# Recognition of TipA by an antibody Fv

The binder covered a largely helical surface of TipA, an HTH-type transcriptional activator from a Bacillota bacterium. Acidic side chains, small nonpolar patches and exposed loop backbone lay side by side there. A structure prediction model produced all the structures and binding outcomes described here, and none was measured.

Target sequence: MTNKEKFEGFKQKLIDDNEKKYGKEIREKYGEDTVNKSNAKMMNLTEEQYEKMIQVGKELEETLAEAFKTGDPAGELAQKAADLHKQWLGFSWPQYNKEAHAGLAQMYVEDERFTAYYDKEQPGTAEFLRDAIFIYTGMEK

Starting Fv: VH: QVQLLQSGAELVRPGSSVKISCKASGYTFRSHSIHWVKQRPGQGLEWIGQIYISSDGAHYNGNFRDKATLTADKSSSTAYMHLSSLTSEDSAVYFCARKYIGTNALAYWGQGTLVTVSA VL: DIQMTQSPASLSVSVGETVTITCRASENINNQLIWYQQKQGKSPQLLVYAASNLADGVPSRFSGSGSGTQYSLKINSLQSEDFGSYYCQHSYNMQYTFGAGTKLEIK

Predicted complex (target, then binder):
């Protein structure tokens, strides 16, 4: 399976999981057409856009791994990881929303499929990224 | 309100083992790691480790890797610490704790569990 | 591993006095310094995180300061409820190391 095919599968899974957990609320907030346009935008990426998204995703994973070693979700590296995650979302989200970003990050620790993705190399990475995004979006408690 | 309720005091013999529970309520259990801390009588605090509930992964203080095992049961919202091969050095109060979100500060603490290892 | 040196080990002071407790880390911990209060027979309670942020409900007579390797907890105008033990902790590099503690006793 190619990297593109793995990423296409992940994109579909992310969309499906987000729909299952938050789909009603997101559709009420942004409308059916907006959600459908986001899904279509994701699936209609050109090869050039796909390569750029993969590059941002790789940079996110590398930055997040280094940030996790510091143990500081408010630190420079962790906040860079949160910003890279926002950039990555930009390939599918027609409009950025801080509450939606934090909500997605919370799903990473609530849904075993997303936790497994982020924790594949180092347990606790999903929770660390969630904390970094909560700081990034101003949603910390 | 976040609450961590620990199991009761234990009086045990050297060479045995003990399992301490920490039942969480008032928040989404799987979304927050649980930390464990030791305090010997009249002495300071010592970090044992943490368990990431969502992935069941644990991270230990090196001094406790051969002593403590951290687990959790998501269905009962309960974290556990198993202490093995007990000696008098293990006689202490053991706390579970949870952080403020977005920090490393232990904001919520259980009431503590006294373990007494009697020769 | 990063060593934490907390001083003094104990203080005997009167209500109304101002005290300062210090912690020194063997390496720069980038303000990842936390302070706890523990009253006799009770669980620790969070006072300060990230060196200088007061936790919810902590009276303003408590303040944290410092950077790099040196940090302090200051208690202005001590009240009777402030007697007990105080601990610093760093959380740098996923190491969660406590200082040895400071016992604050009534004179």
């Amino acid at each position: 399976m190619t990297n593109k095919e793995k990423f296409e599968g992940f994109k579909q899974k992310l969309i499906d999981d987000n729909e299952k957990k938050y789909g009603k609320e997101i559709r009420e907030k942004y409308g059916e057409d907006t959600v459908n346009k986001s899904n279509a935008k994701m699936m209609n990426l050109t090869e050039e856009q796909y390569e750029k998204m993969i590059q941002v995703g790789k940079e996110l994973e590398e930055t997040l791994a280094e940030a996790f070693k510091t143990g500081d979700p408010a630190g420079e590296l962790a906040q860079k990881a949160a910003d890279l995650h926002k950039q990555w979302l930009g390939f599918s989200w027609p409009q950025y929303n801080k509450e939606a970003h934090a909500g997605l990050a919370q799903m990473y620790v609530e849904d075993e499929r997303f936790t497994a993705y982020y924790d594949k190399e180092q347990p606790g990475t999903a929770e660390f990224l969630r904390d970094a995004i909560f700081i990034y979006t101003g949603m910390e408690k | 309100q976040v609450q961590l309720l620990q199991s009761g005091a234990e009086l045990v013999r050297p060479g045995s083992s003990v399992k301490i529970s920490c039942k969480a309520s008032g928040y989404t259990f799987r979304s927050h790691s649980i930390h464990w801390v030791k305090q010997r009588p009249g002495q300071g605090l010592e970090w044992i480790g943490q368990i990431y509930i969502s992935s069941d992964g644990a991270h230990y203080n090196g001094n406790f890797r051969d002593k403590a095992t951290l687990t959790a049961d998501k269905s009962s919202s309960t974290a556990y610490m198993h202490l093995s091969s007990l000696t008098s050095e293990d006689s202490a109060v053991y706390f579970c704790a949870r952080k403020y979100i977005g920090t490393n500060a232990l904001a919520y603490w259980g009431q503590g569990t006294l373990v007494t290892v009697s020769a | 591993d990063i060593q934490m040196t907390q001083s003094p080990a104990s203080l005997s002071v009167s209500v109304g006095e101002t005290v300062t407790i210090t912690c020194r880390a063997s390496e720069n911990i980038n303000n990842q310094l936390i302070w706890y209060q523990q009253k006799q027979g009770k669980s620790p309670q969070l006072l300060v995180y990230a060196a200088s942020n007061l936790a919810d409900g902590v009276p303003s007579r408590f303040s944290g300061s410092g950077s790099g390797t040196q940090y302090s907890l200051k208690i202005n105008s001590l009240q009777s409820e402030d007697f007990g033990s105080y601990y610093c902790q760093h959380s740098y590099n996923m190491q969660y190391t406590f200082g040895a503690g400071t016992k604050l006793e009534i004179k």

Numbering is sequential along each chain. Binder residues are marked heavy or light, and all others belong to the target.

Initially, the heavy chain covered the stretch from Q106 to K141, while the light chain met F68 through D72. Each mutant was compared with the baseline, the best design up to that point.

## 1. Heavy 101 and light 91

The replacements were I to M at heavy position 101 and S to D at light position 91. The isoleucine had packed against R130, F134 and K141, while the serine grazed G71.

Predicted binding was essentially unchanged, and the starting design remained the baseline. Methionine kept the same partners, suggesting that another nonpolar side chain could serve here. The aspartate only brushed T70.

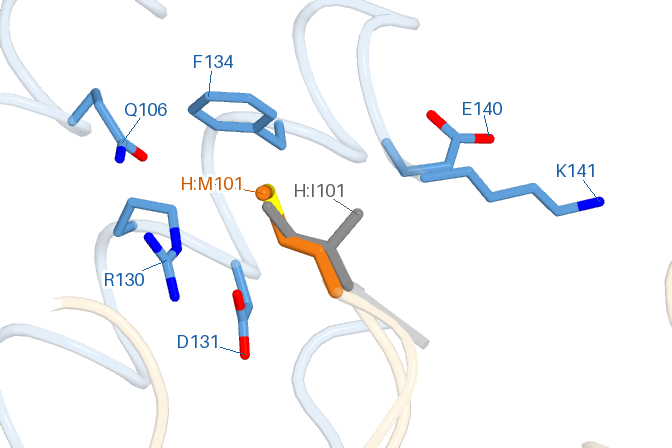
Heavy I to M at position 101 near target R130, F134 and K141, with the old side chain gray, the new one orange and target residues blue. These views use one predicted model apiece and draw its polar contacts as dashes; the text goes by what most predictions agree on, which may be fewer bonds.

## 2. Heavy 31 and 54, light 93

This mutant combined S to V at heavy position 31, S to R at heavy 54 and N to F at light 93. Heavy S31 had touched V109 and hydrogen-bonded to Q106 and, through its backbone, R130. Heavy S54 lay against T115, and light N93 shared a backbone hydrogen bond with T70.

It was predicted to bind about equally well and was not kept. Valine gave up the Q106 bond but touched E110, arginine extended to V109, E110 and E112, and phenylalanine rested on K69 and T70. Both backbone bonds survived. The added contacts brought no evident net benefit.

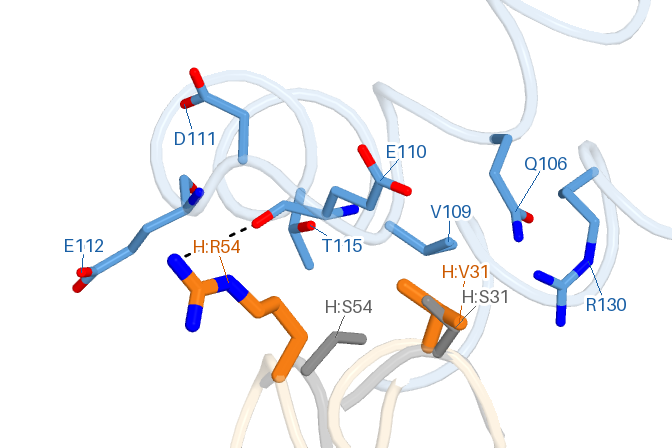
Heavy S to V at position 31 and S to R at 54, with target V109, E110, E112 and T115.

## 3. Heavy 52 and 54

The heavy chain received Y to L at position 52 and S to K at 54. The tyrosine had lain across P123, G124 and E127, and the serine against T115.

Predicted affinity decreased sharply, and the mutant was dropped. No reliable complex emerged to explain this. Since arginine had been tolerated at heavy 54, the missing ring was the likelier cause.

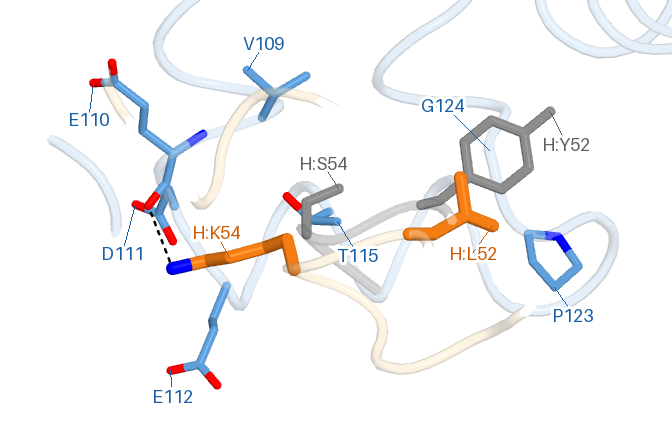
Heavy Y to L at position 52 and S to K at 54, with target T115, P123 and G124.

## 4. Heavy 52 and 100

Next came Y to K at heavy position 52 and Y to P at heavy 100. The first tyrosine had covered P123, G124 and E127, whereas the second scarcely reached K141.

The pair was computed to be highly unfavorable and was discarded. The binder shifted, losing hydrogen bonds to E110 and D119. Lysine merely grazed V109, and proline made no lasting contact. A flexible, charged side chain probably replaced the flat ring poorly, though proline may also have distorted CDR-H3.

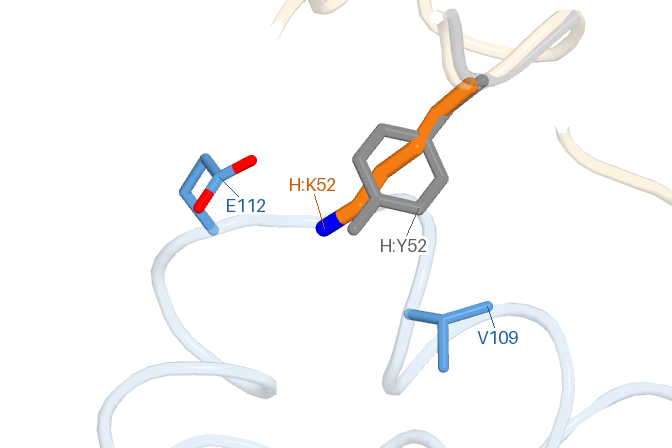
Heavy Y to K at position 52 near target V109 and E112, with the old binder laid onto the new pose.

## 5. Heavy 52 and 100 again

The same tyrosines, one on the P123 patch and one at the edge of K141, underwent Y to S at heavy position 52 and Y to G at heavy 100.

Predicted binding was reduced, so the baseline stood. Serine retained only P123, glycine had no stable partner, and heavy I101 lost R130. This again suggested a need for an aromatic ring at heavy 52, although that replacement was never made alone.

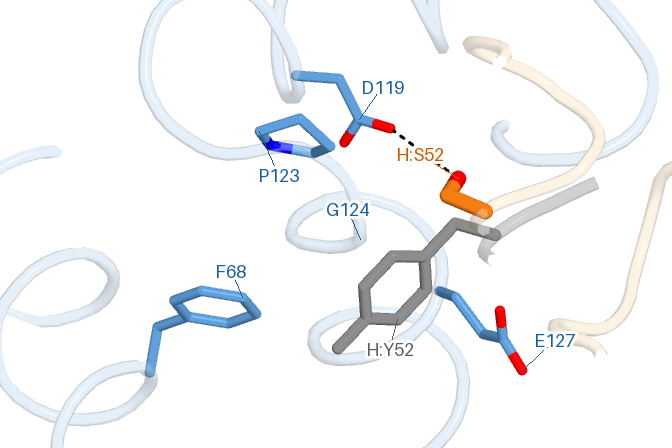
Heavy Y to S at position 52, with target P123, G124 and E127.

## 6. Heavy 54 and light 53

The replacements were S to L at heavy position 54, which had touched T115, and N to K at light position 53, which had no steady partner.

This mutant was predicted to bind better and became the baseline. Leucine settled against V109, E110, D111, E112 and T115. Elsewhere, heavy K99 formed a salt bridge with E127, and heavy H59 bonded to the P123 backbone. The new lysine made no steady contact, so leucine plausibly contributed more, by covering the nonpolar portions of an acidic patch.

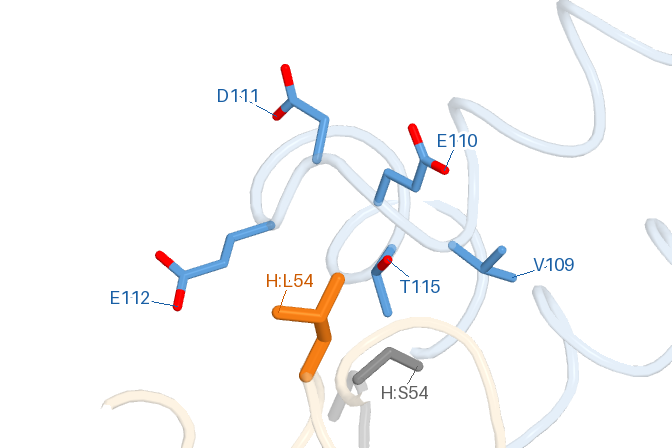
Heavy S to L at position 54, with target V109 through E112 and T115.

## 7. Heavy 57, light 92 and 94

Here G to L at heavy position 57 accompanied Y to D at light 92 and M to S at light 94. The glycine had grazed P123 and the tyrosine T70, while methionine packed against F68 and G71.

Predicted affinity decreased, and none was retained. Leucine gained packing on P123, but heavy H59 lost its bond there and heavy Y52 lost E127. Aspartate skimmed F68 through G71, and serine lost steady contact. The added bulk may have disturbed CDR-H2, but the effects could not be separated.

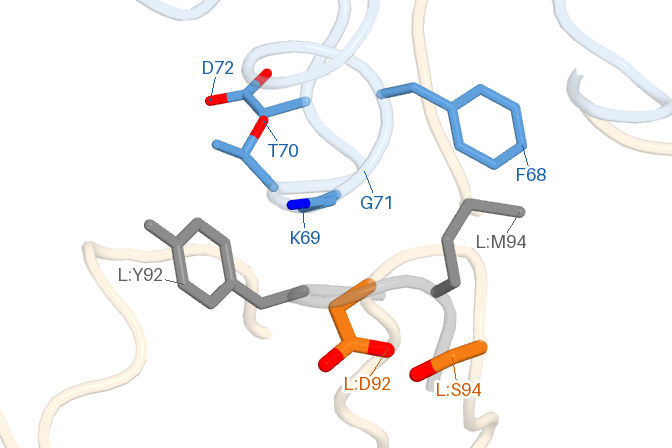
Light Y to D at position 92 and M to S at 94, with target F68 through D72.

## 8. Heavy 33 and 101

The heavy chain took S to A at position 33 and I to L at 101. Serine had bonded to E127 through both hydroxyl and backbone. Isoleucine had packed against R130, F134 and K141, also bonding backbone to backbone with K141.

Predicted binding stayed about level, as did the choice of baseline. Alanine kept the backbone bond, and leucine kept R130 and F134, though heavy K99 lost its salt bridges. The hydroxyl appeared dispensable, and a nonpolar substitute again seemed adequate at heavy 101.

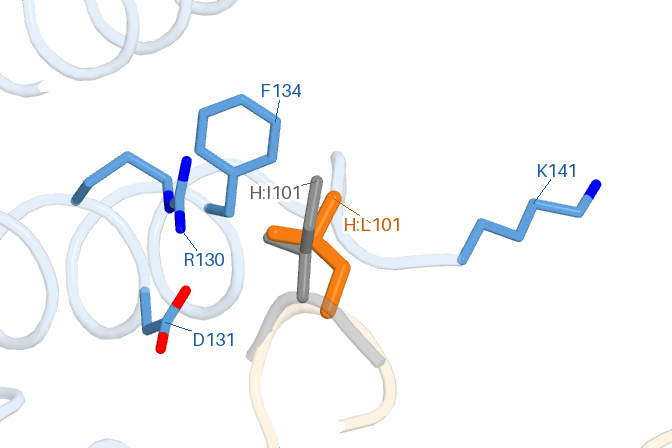
Heavy I to L at position 101, with target R130, F134 and K141.

## 9. Heavy 31 and 54

This mutant carried S to Y at heavy position 31 and L to P at heavy 54. Serine had contacted Q106, V109 and R130, while leucine covered V109 through E112 and T115.

It was predicted to bind far worse and was set aside. The model found no dependable arrangement. A rigid ring may have crowded the V109 site, or proline may have bent CDR-H2 while removing leucine's packing.

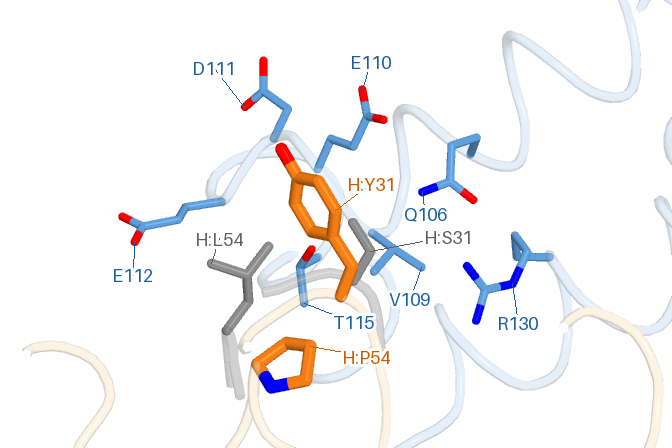
Heavy S to Y at position 31 and L to P at 54, with target Q106, V109, T115 and R130.

## 10. Heavy 32 and 55

The replacements were H to F at heavy position 32, which had brushed E127 and R130, and S to L at heavy 55, which had hydrogen-bonded to D119.

The combination was computed to be unfavorable and was not adopted. Phenylalanine packed against R130, while leucine left D119 for E112, T115 and A116. Backbone bonds to K141 and T70 also disappeared. The new packing perhaps failed to repay the loss of a hydroxyl suited to the D119 carboxylate.

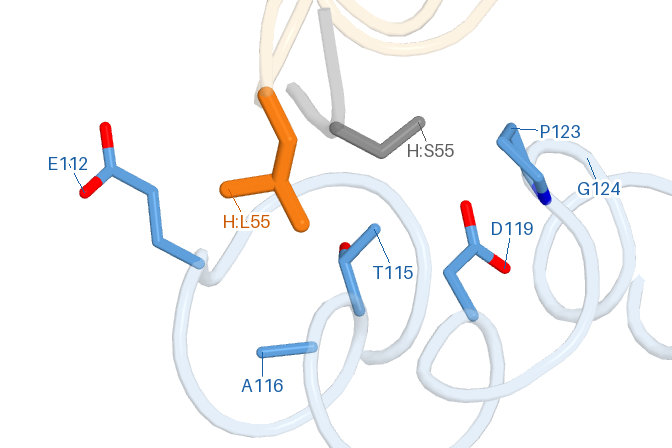
Heavy S to L at position 55, with target E112, T115, A116 and D119.

## 11. Heavy 31 and 59, light 30

S to R at heavy position 31 was joined by H to Y at heavy 59 and N to T at light 30. Serine had contacted Q106, V109 and R130, histidine had bonded to the P123 backbone, and asparagine had grazed D72.

Predicted affinity hardly moved, leaving the baseline in place. Arginine formed a salt bridge with E110, tyrosine preserved the P123 bond, and threonine still grazed D72. Light D56 lost its salt bridge with K141, so gains and losses may have cancelled.

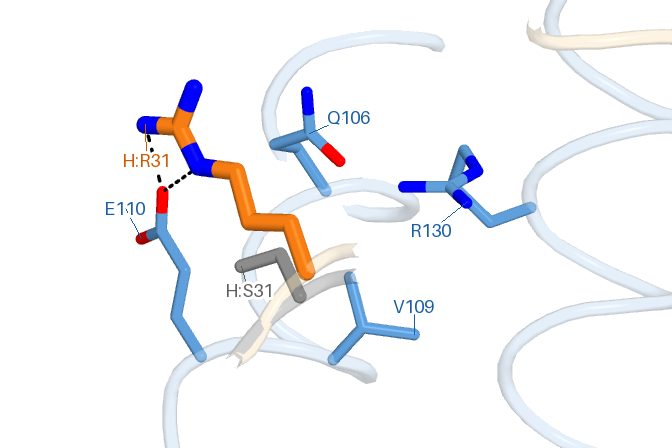
Heavy S to R at position 31, with target Q106, V109, E110 and R130.

## 12. Heavy 54 and 101

The heavy chain received L to Y at position 54 and I to D at 101. Leucine had covered V109 through E112 and T115, and isoleucine had met R130, F134 and K141.

Predicted binding was greatly reduced, and the mutant was abandoned. Tyrosine lay against E112, T115 and A116, aspartate retained only F134, and hydrogen bonds to Q106 and D119 vanished. The ring may have fitted poorly, and burying a carboxylate against F134, near D131, was probably costly.

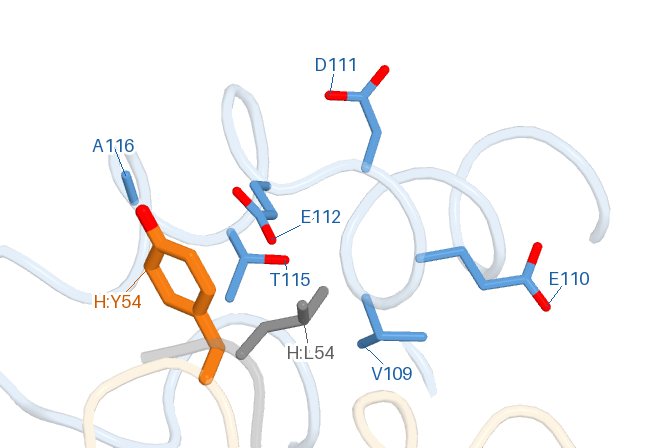
Heavy L to Y at position 54, with target V109 through E112, T115 and A116.

## 13. Light 93 and 94

The light chain took N to H at position 93 and M to G at 94. Asparagine had shared a backbone bond with T70, and methionine had packed against F68 and G71.

Predicted binding was improved, making this the new baseline. Histidine kept the bond, glycine only brushed T70 and G71, and light K53 gained a salt bridge with E140. Heavy L54 lost V109 and D111. Methionine's packing was apparently expendable, but the local contacts did not explain the gain.

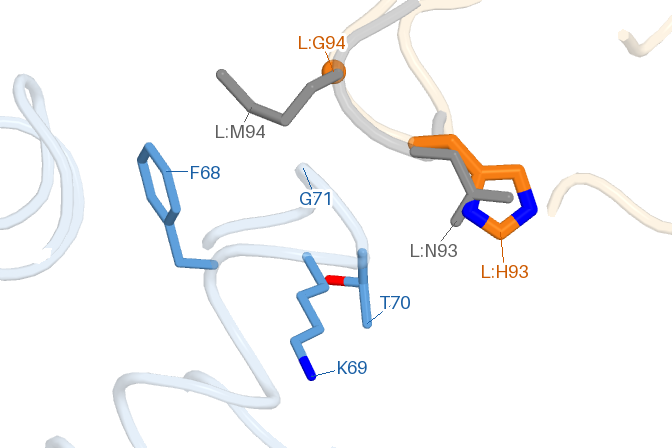
Light N to H at position 93 and M to G at 94, with target F68 through G71.

## 14. Heavy 33 and 101

The replacements were S to D at heavy position 33, which had bonded to E127, and I to S at heavy 101, which had packed against R130 and F134 and bonded to the K141 backbone.

The pair was computed to be strongly unfavorable and was rejected. No trustworthy complex was obtained. Aspartate would be expected to repel E127, and serine offered little nonpolar surface to F134, so either could have been responsible.

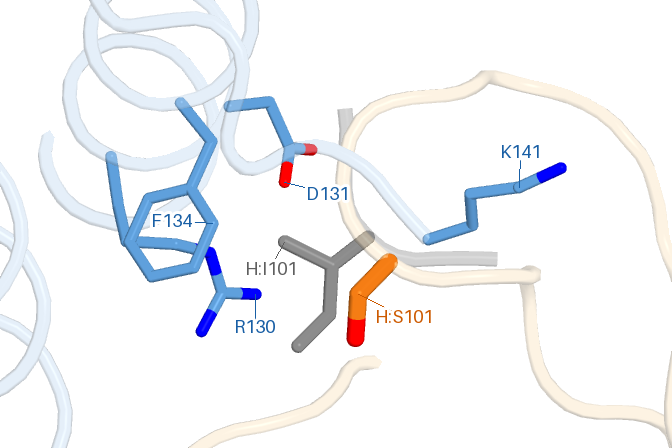
Heavy I to S at position 101 near target R130, F134 and K141, with the mutant laid onto the earlier design's pose.

## 15. Heavy 31 and 52, light 92

This mutant combined S to A at heavy position 31, Y to W at heavy 52 and Y to Q at light 92. Serine had contacted Q106, V109 and R130. The heavy tyrosine had covered P123, G124 and E127, and the light one had grazed T70.

Predicted affinity increased, and all three were kept. Tryptophan preserved the ring packing and added a hydrogen bond to E127. Alanine retained V109 and R130 without Q106, while glutamine brushed T70 and D72. The indole, a broad face with a hydrogen-bond donor, was a plausible but unproven source of the gain.

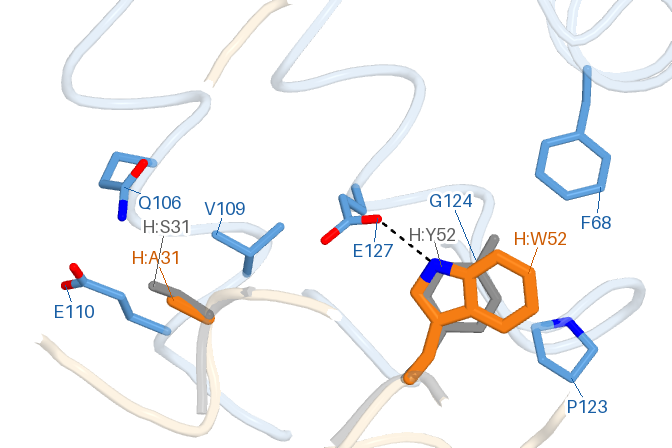
Heavy Y to W at position 52 and S to A at 31, with target V109, P123, G124 and E127.

## What the target wants from a binder

Mutant 15 was the best design, with a confidently modelled interface and far better predicted binding than the start. It carried heavy A31, W52 and L54, and light K53, Q92, H93 and G94.

Final Fv: VH: QVQLLQSGAELVRPGSSVKISCKASGYTFRAHSIHWVKQRPGQGLEWIGQIWILSDGAHYNGNFRDKATLTADKSSSTAYMHLSSLTSEDSAVYFCARKYIGTNALAYWGQGTLVTVSA VL: DIQMTQSPASLSVSVGETVTITCRASENINNQLIWYQQKQGKSPQLLVYAASKLADGVPSRFSGSGSGTQYSLKINSLQSEDFGSYYCQHSQHGQYTFGAGTKLEIK

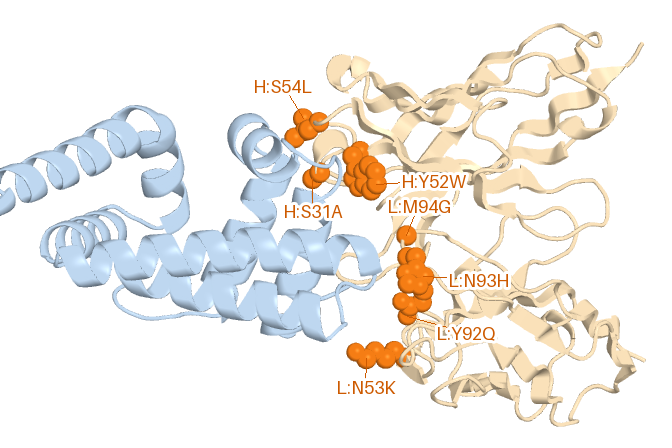
The final complex, with the target pale blue, the binder pale orange and side chains that differ from the start shown as orange spheres.

Because replacements came in groups, preferences at single positions remained inferences. The predictions favored an aromatic ring at heavy 52 over P123, G124 and E127, leucine at heavy 54 beside T115, and a sizeable nonpolar residue at heavy 101 against R130 and F134. Small residues suited heavy 33 and 55, with serine bonding to E127 and D119 respectively. Heavy K99 and light K53 complemented the target's acidic side chains. Heavy 31 and light 93 accepted varied side chains while keeping their backbone bonds.

The predictions argued against mutants with a nonaromatic residue at heavy 52, proline or tyrosine at heavy 54, tyrosine at heavy 31, aspartate at heavy 33, leucine at heavy 55, or a small polar or acidic residue at heavy 101.